# Tuning a minibinder against an AraC family transcriptional regulator

The target was an AraC family transcriptional regulator from Eubacteriales.

Target sequence: MKYFDYKENKQHGTFDFPIEFYHVTPNHSRYNMPYHWHTECEIIRILEGEFVLFIDEDKIVARKNDILFIHGGIFHGGLPNNCIYECIVFDMKLLLKDNHACTKQIYDIINHNKVIAPKLPSNIKDLNTCCTSLFESMRLKNIGYEFITQGSLYYLIGTILENKLYMKNDNHTKKTKERFLQFKNVITLIENKYQNPLTLEDLSRASGMSPKYFCRFFHEMSHKTPIEYLNYYRIEIACEQLLATELSITEIALNCGFNDVSYFIKTFKKYKGLTPKKYLKSLDNPDLINC

Starting minibinder: GKKARKLRSKLERAYYQIEYAFKQAKKRGLPEIEENYKFLVEKSREWEDILRQIKELKEAGKFDDVAKLESLVSKAKKVLSELKSFLEKNQ

Predicted structure:
């Protein structure tokens, strides 16, 4: 599985309505869903073909008309096969109101005290109704769509709760949760401090593990050594700056924590297959805007 | 032709720059200040409307219409200029 950026920090939707809709076909830049997490929840609807969801350590196969639910903060990725699928990414906190009847249940979902089934049954009429309404309102964005979208989300959650399509997290293994938290701590440190010198000792300390065990653990979780991932992350940030800014190659290298521009160019070519200059030129016919 | 391809390239560069600007604003915590939040809401809604218009042109098979592309590039550059100024003022 190819990874680009484990924690997604993209602004989804508008700042006053932070819900994003994606219609994903084989030519979409995000067709293969990279293994990542974000604080938002994600709902996936399969329109055609097959989609293999990787969620934490689990593997779920979804096909036409299946609905997938992904809690905020959970690692997930997907491998479509001749697939057309749609995603809605939203922050569950959007549904919170002070002293509201739904508040406790929403917090139980946010805090993973109730873990919603990642694959929702296709035979529940009310689930199909609310999901259809939810996805169509976000696709069309006609006048009133903000009300319809939020109403459909409340309806979806209510239907999930009514049909007990969740598990209480008191039976989840402590070791599994600790492993993902330890990994998130290292990724978060890298995202916050990549510009600075980071040693293996710094990264292992963030994980709470000895350096020897940490390297094996990190490789199991990411398929990279910790230092390889740090360099990979720096290169992903460099790609972003190449596309988004007027900074020179030298400025980008320094901004990304490289002390040596020649080493930066070599490392960039290792991870992207092209030098930074050629990479920028290779964008002759990208899919301009997410379809 | 060639003029439309050039405009699409400009629009694509503006796309990356605008998305990066919103990401930076969020990463810096700027929406936590009410005046900044109101500005970011306004710009994100303007940008979403531009993205909707781009989608409509692509679906209609008209993503080579020079006049429409020129209008979209102009709107995107305006949003981008305002976002750049905003980020500079809120370092």
């Amino acid at each position: 599985m190819k990874y680009f950026d484990y924690k997604e920090n993209k602004q989804h939707g508008t700042f006053d309505f932070p819900i994003e809709f994606y219609h994903v076909t084989p030519n979409h830049s995000r067709y293969n869903m990279p293994y990542h997490w974000h604080t938002e929840c994600e709902i996936i609807r399969i329109l055609e073909g097959e989609f293999v969801l990787f969620i934490d350590e689990d593997k779920i196969v979804a096909r036409k008309n299946d609905i997938l639910f992904i809690h905020g903060g959970i690692f997930h990725g997907g491998l479509p096969n001749n697939c057309i699928y749609e995603c809605i990414v939203f922050d569950m906190k959007l549904l919170l109101k002070d002293n509201h009847a739904c508040t406790k249940q929403i917090y139980d979902i946010i805090n993973h005290n109730k873990v919603i089934a990642p694959k929702l049954p296709s035979n529940i009429k009310d689930l199909n109704t609310c999901c259809t309404s939810l996805f169509e309102s976000m696709r069309l964005k006609n006048i009133g769509y903000e009300f319809i979208t939020q109403g459909s989300l409340y309806y979806l959650i209510g239907t999930i709760l009514e049909n007990k399509l969740y598990m209480k997290n008191d039976n989840h293994t402590k070791k599994t949760k600790e492993r993902f938290l330890q990994f998130k701590n290292v990724i978060t440190l890298i995202e916050n401090k990549y510009q600075n010198p980071l040693t293996l000792e710094d990264l292992s300390r963030a994980s709470g593990m000895s350096p020897k065990y940490f390297c094996r653990f990190f490789h199991e979780m990411s398929h990279k050594t910790p230092i390889e991932y740090l360099n990979y992350y720096r290169i992903e940030i460099a790609c972003e700056q190449l596309l988004a800014t007027e900074l020179s190659i030298t400025e980008i290298a320094l901004n990304c924590g490289f002390n040596d521009v020649s080493y930066f160019i070599k490392t960039f070519k290792k991870y992207k297959g092209l030098t930074p200059k050629k990479y920028l030129k290779s964008l002759d016919n990208p899919d301009l805007i997410n379809c | 032709g060639k003029k439309a391809r050039k405009l699409r390239s400009k629009l694509e560069r503006a796309y990356y720059q605008i998305e990066y600007a919103f990401k930076q604003a969020k990463k810096r915590g700027l929406p936590e200040i009410e005046e900044n939040y109101k500005f970011l809401v306004e710009k994100s809604r303007e940008w979403e409307d531009i993205l909707r218009q781009i989608k409509e042109l692509k679906e209609a098979g008209k993503f080579d219409d020079v006049a429409k592309l020129e209008s979209l590039v102009s709107k995107a550059k305006k949003v981008l200029s305002e976002l750049k100024s905003f980020l500079e003022k809120n370092q």

Every structure and binding outcome below came from prediction, and none was measured.

## Trial 1: Tyr20Arg

Tyr20, in the binder's first helix, rested against the target's Glu240, Ala244 and Thr245. Replacing it with arginine produced a large predicted loss, and the starting design remained the baseline.

The mutant could not be placed on the target with confidence. Arginine might seem a natural partner for Glu240, but a flexible, charged chain is probably a poor substitute for a flat ring covering the small, nonpolar Ala244.

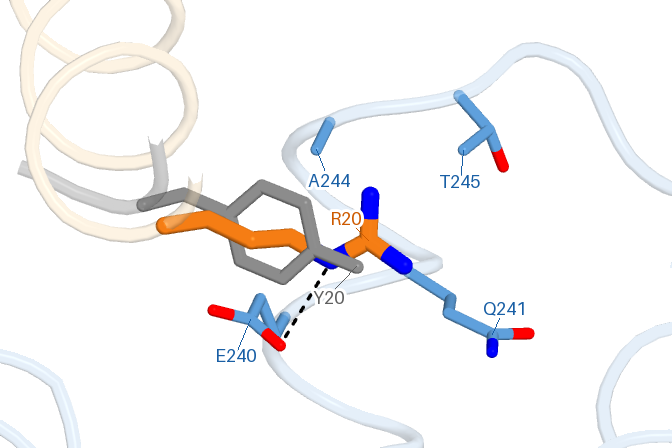
Tyr20Arg near the target's Glu240, Ala244 and Thr245, with the old side chain in gray, the new one in orange and target residues in blue. These views use one predicted model apiece and draw its polar contacts as dashes; the text goes by what most predictions agree on, which may be fewer bonds.

## Trial 2: Tyr37Phe and Phe39Tyr

These mutations removed one hydroxyl from the binder's second helix and added another. Tyr37 lay against the target's Phe15 and Asp16, while Phe39 had no consistent partner on the target. Predicted binding was essentially unchanged, so the baseline stayed.

Phe37 touched the same two residues, and Tyr39 stayed off the interface. The hydroxyl at position 37 appeared dispensable.

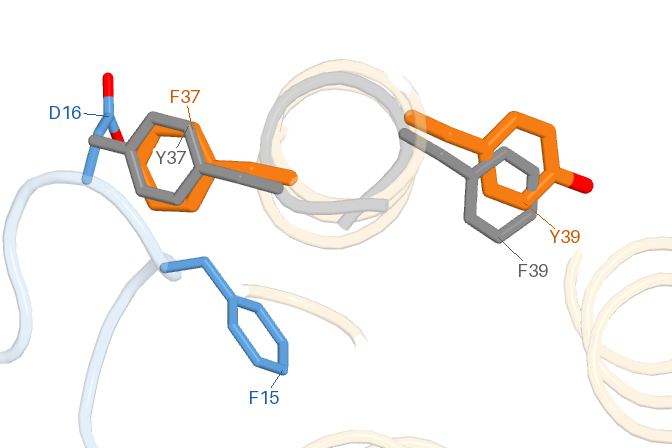
Tyr37Phe and Phe39Tyr, shown with the target's Phe15 and Asp16.

## Trial 3: Glu12Gln and Lys55Arg

Glu12, in the first helix, touched Pro286 and Leu288 in the target's C-terminal tail. Lys55, in the second, only grazed the target's Arg139. The double mutant came out ahead in the prediction and became the baseline.

Gln12 sat against the target's Leu283, Leu288 and Ile289, while Arg55 leaned on Cys291 and hydrogen-bonded to its backbone. The binder's Leu11 and Leu51 also picked up Ile289 and Cys291, respectively. A fuller grip on the tail may explain the gain, though neither mutation could be credited separately.

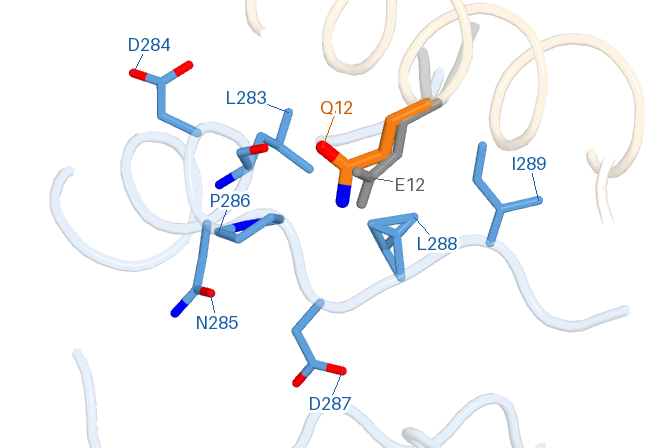
Glu12Gln beside the target's tail, from Leu283 to Ile289.

## Trial 4: Arg45Tyr

Arg45, in the second helix, touched the target's Thr14 and formed a salt bridge with Asp16. Tyrosine here was computed to be unfavorable and was dropped.

Tyr45 still reached both residues, but offered Asp16 only a neutral hydrogen bond. Some first-helix contacts, with the target's Asn9, Gln11 and Leu283, also disappeared. The aspartate probably preferred a positively charged partner.

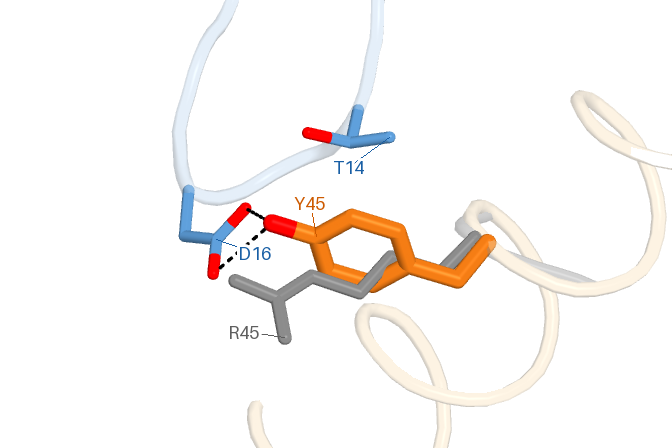
Arg45Tyr with the target's Thr14 and Asp16.

## Trial 5: Lys23Glu and Tyr37Arg

The binder's Lys23 touched the target's Asn9 and made a salt bridge with Glu240, while Tyr37 covered Phe15 and Asp16. Changing both was predicted to be tolerated, with no clear advantage, and the baseline was retained.

Glu23 lay against the target's Asn9 and Lys10, with its negative charge close to that of Glu240, and Arg37 hardly reached the target. New hydrogen bonds, from the binder's Ser9 to Asp284 and from Arg13 to the Thr245 backbone, may have compensated. Neither original side chain seemed essential.

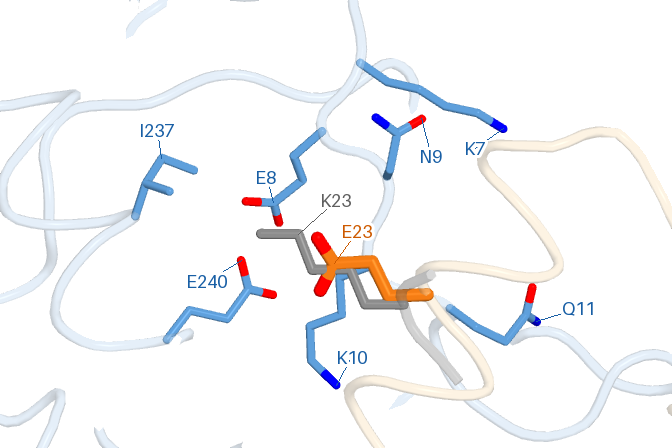
Lys23Glu among the target's Asn9, Lys10, Gln11 and Glu240.

## Trial 6: Glu19Asp

Glu19, in the first helix, formed a salt bridge with the target's Lys10. Shortening it to aspartate left predicted binding about the same, and the mutation was not kept.

Asp19 only brushed the target's Lys10 and Gln11, while a few contacts came and went elsewhere. The salt bridge apparently contributed little, as is common where water competes for exposed charges.

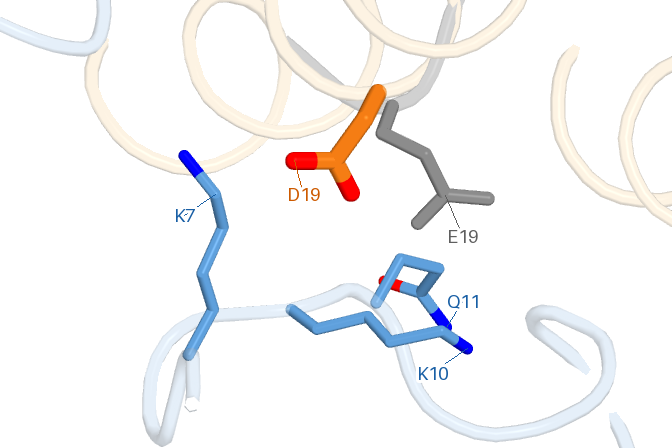
Glu19Asp near the target's Lys7, Lys10 and Gln11.

## Trial 7: Arg52Lys

Arg52, in the second helix, made no lasting contact with the target. The swap to lysine was predicted to be advantageous and joined Gln12 and Arg55 in the baseline.

Lys52 hydrogen-bonded to the backbone of the target's Leu140, and the binder's Tyr15 gained a hydrogen bond to the Asn290 backbone. Since the charge was unchanged, lysine's compact tip may simply have fitted this spot better than arginine's broad one.

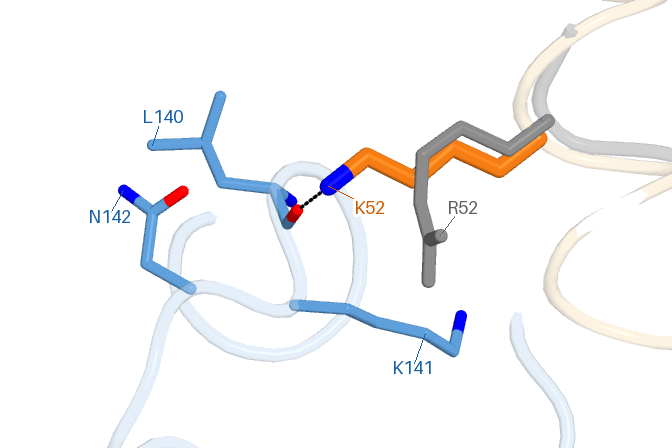
Arg52Lys beside the target's Leu140, Lys141 and Asn142.

## Trial 8: Glu19Gln and Ile50Val

The binder's Glu19 was paired with the target's Lys10, whereas Ile50, in the second helix, had no regular target contact. Together, these mutations reduced predicted binding, and both were discarded.

Gln19 hydrogen-bonded to the backbone of the target's Gln11, and Val50 stayed off the interface. The binder's Tyr15 lost its bond to Asn290, and Glu48 lost contact with Lys141. The missing salt bridge was an unlikely explanation, since Asp19 had also lacked it. Valine may have subtly altered the binder's own packing, but the cause remained unresolved.

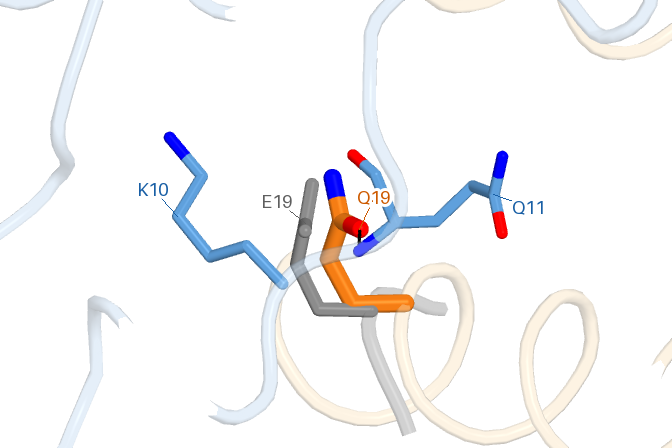
Glu19Gln with the target's Lys10 and Gln11.

## Trial 9: Gln12Glu and Tyr16Phe

By now the binder's Gln12 touched the target's Pro286 and Ile289 and hydrogen-bonded to the Asn285 backbone. One helical turn away, Tyr16 rested on Leu243 and Leu283. Restoring glutamate and removing the tyrosine hydroxyl gave a predicted gain, making this the baseline.

Glu12 touched only Ile289, and Phe16 settled against Leu243 and Leu288. The binder's Lys26 and Lys27 gained contact with Asn9, although Lys52 lost its bond to Leu140. A fully nonpolar ring plausibly suited the two leucines, but its effect was not isolated. Gln12, at least, was not needed in this setting.

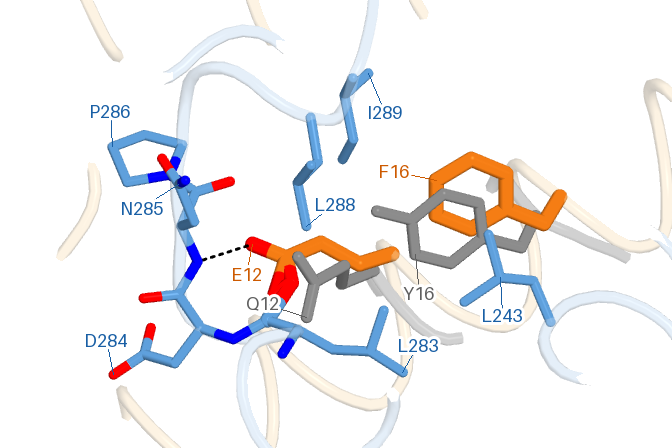
Gln12Glu and Tyr16Phe near the target's Leu243, Leu283, Leu288 and Ile289.

## Trial 10: Arg5Ala and Leu11Phe

Early in the first helix, Arg5 touched the target's Asp284 and Leu11 touched Ile289. This pair of mutations was predicted to be highly damaging and was rejected.

Ala5 no longer held the target, while Phe11 kept the Ile289 contact. The binder's Arg13 lost its salt bridge to Glu246, and Lys26 and Lys27 left Asn9. Either losing the arginine or adding a bulky ring could have nudged the helix out of place.

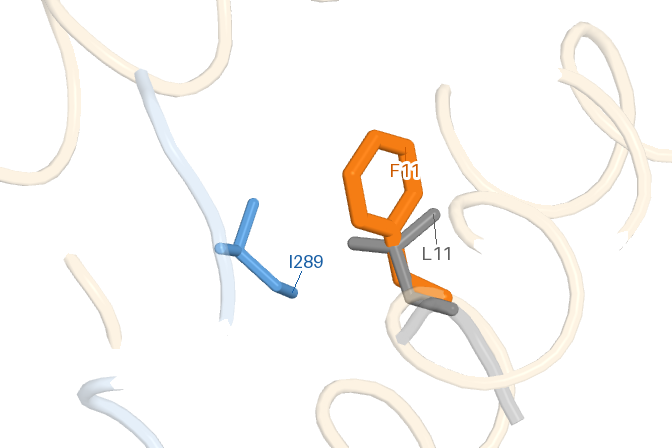
Leu11Phe next to the target's Ile289.

## Trial 11: Arg8Met and Phe22Glu

In the first helix, Arg8 had no stable target contact, while Phe22 lay against the target's Gln11 and Phe15. The mutant came out behind in the prediction, leaving the baseline in place.

Met8 reached the target's Ile289, but the binder's Leu11 and Tyr15 lost it, and Tyr15 also lost its bond to Asn290. Glu22 retained only Phe15. A carboxylate was probably a poor neighbor for that ring, though methionine may also have disturbed the tail.

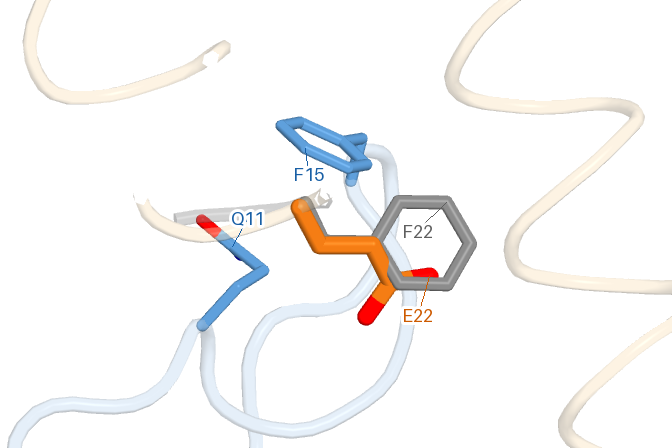
Phe22Glu with the target's Gln11 and Phe15.

## Trial 12: Glu19Met

This mutation replaced the binder's Glu19, still paired with the target's Lys10, with a nonpolar chain. It made no real difference to predicted binding and was not carried forward.

Met19 merely skimmed the target's Gln11. As with aspartate, giving up the salt bridge seemed to cost little.

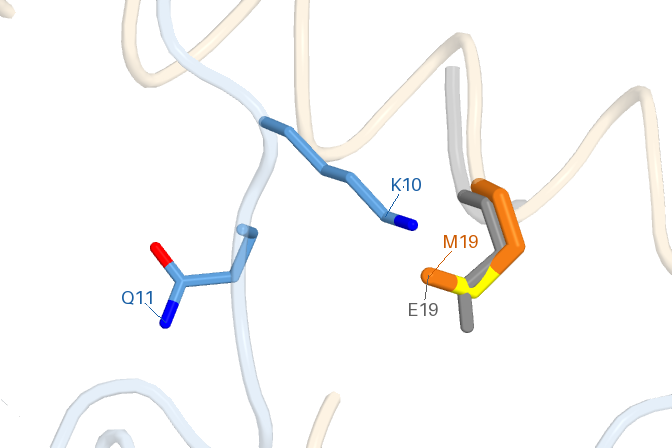
Glu19Met beside the target's Lys10 and Gln11.

## Trial 13: Tyr20Leu and Phe22Pro

The binder's Tyr20 covered the target's Glu240 and Ala244, and Phe22 covered Gln11 and Phe15. Replacing both rings was computed to be strongly unfavorable, so the baseline held.

The prediction yielded no reliable bound arrangement. Proline lacks the backbone hydrogen that a helix needs and may have kinked this one. Leucine may also have been inadequate at position 20, but the two effects could not be separated.

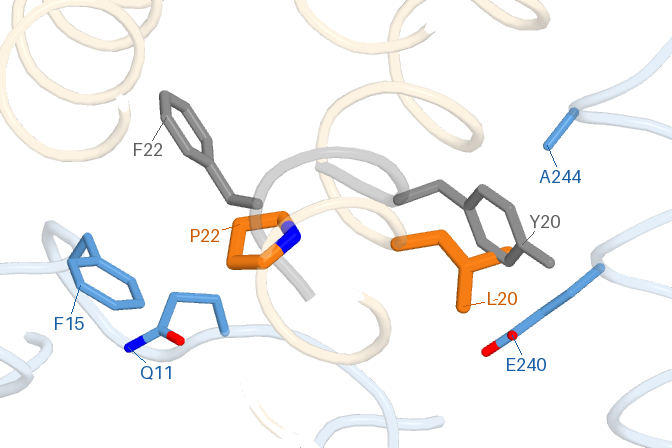
Tyr20Leu and Phe22Pro, shown with the target's Gln11, Phe15, Glu240 and Ala244.

## Trial 14: Lys23Gln

The binder's Lys23 spanned the target's Asn9 and Glu240, forming a salt bridge with the latter. Glutamine came out about level in the prediction, and lysine stayed.

Gln23 kept the Asn9 contact and hydrogen-bonded to Glu240. Together with the earlier glutamate variant, this suggested that the position did not require a positive charge.

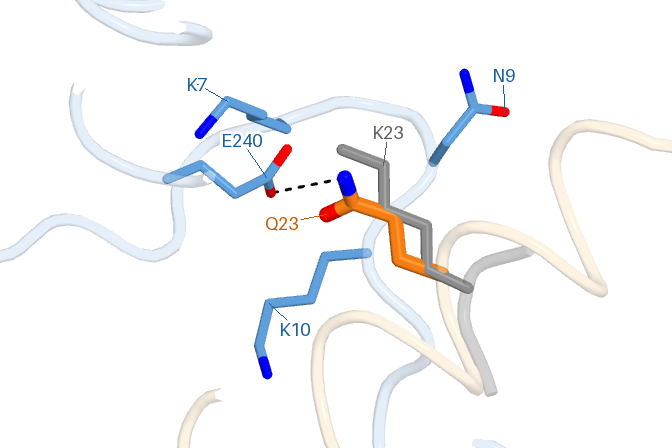
Lys23Gln near the target's Asn9, Lys10 and Glu240.

## Trial 15: Arg13Ser and Tyr15Met

In the first helix, Arg13 formed a salt bridge with the target's Glu246. Tyr15 touched Ile289 and Asn290 and hydrogen-bonded to the latter's backbone. Predicted binding was sharply reduced by the two mutations, and neither was kept.

The binder shifted on the target. Ser13 had no steady partner, and Met15 moved to Met1, Tyr3 and Phe4 at the target's N-terminus. The binder's Leu11 and Phe16 also let go of the tail. One or both of the original residues probably helped fix the binder's position.

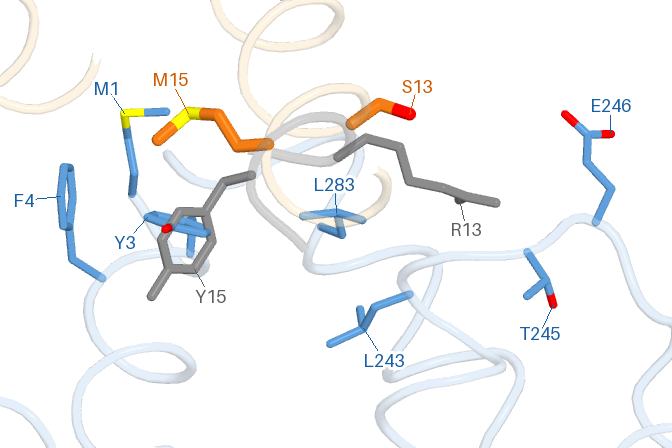
Tyr15Met and Arg13Ser with the target's Met1, Tyr3, Phe4 and Glu246.

## Trial 16: Glu12Arg and Leu40Met

The binder's Glu12 touched the target's Ile289, and Leu40, in the second helix, touched Phe15. The outcome was a large predicted loss, and the baseline stood.

Arg12 nevertheless made a salt bridge with the target's Asp284, hydrogen-bonded to the Leu283 and Asp284 backbones, and lay against Leu288 and Ile289. Met40 kept Phe15. Farther away, the binder's Lys26 lost its hold on Asn9, Lys10 and Gln11. One end of the interface may have gained at the other's expense, but these contacts did not fully explain the result.

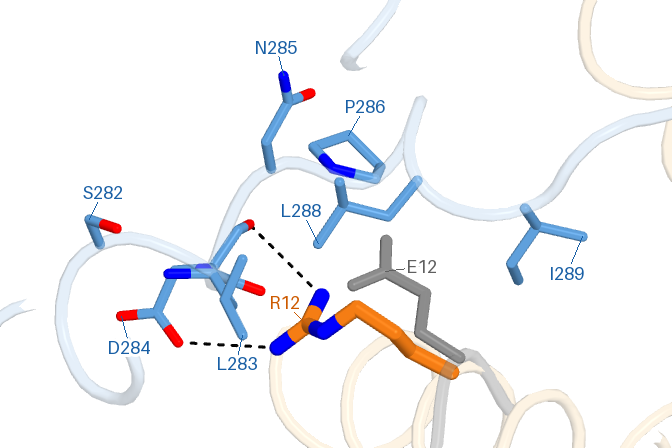
Glu12Arg along the target's tail, including Leu283, Asp284, Leu288 and Ile289.

## What this target wants from a binder

The best design was the baseline from trial 9, which carried Tyr16Phe, Arg52Lys and Lys55Arg. It came out far ahead of the start in the prediction, with a confidently modelled interface.

Final minibinder: GKKARKLRSKLERAYFQIEYAFKQAKKRGLPEIEENYKFLVEKSREWEDILKQIRELKEAGKFDDVAKLESLVSKAKKVLSELKSFLEKNQ

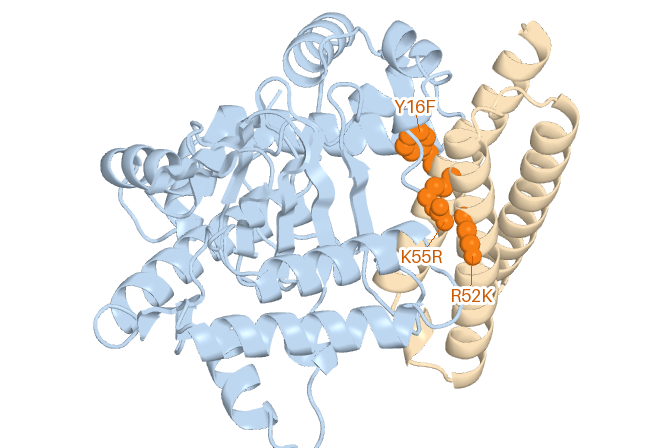
The final complex, with the target in pale blue, the binder in pale orange and side chains that differ from the start as orange spheres.

The predictions favored aromatic rings along the binder's first helix: Tyr20 over the target's Glu240 and Ala244, Phe16 against Leu243 and Leu288, Tyr15 on Ile289 and Asn290, and Phe22 beside Phe15. Only position 20 was tested alone. The target's Phe15 was also surrounded by the binder's Pro31, Tyr37, Leu40, Val41 and Ser44, while Leu11, Leu51 and Ile54 gave the tail nonpolar partners.

On the second helix, the predictions favored positive side chains in specific places. Arg45 paired with the target's Asp16, Lys52 ended up hydrogen-bonded to Asn142 and the Lys141 backbone, and Arg55 bonded to the backbones of Arg139, Leu140 and Cys291. The salt bridges at binder positions 19 and 23 and the ring at 37 looked negotiable.

The clearest things to avoid, by these predictions, were arginine at binder position 20 and tyrosine at 45. Paired mutations also argued for caution with proline or glutamate at 22, phenylalanine at 11, arginine at 12, and the removal of Arg5, Arg13 or Tyr15. Overall, the predictions favored holding the target's N-terminal loop and C-terminal tail together over adding contacts at just one end.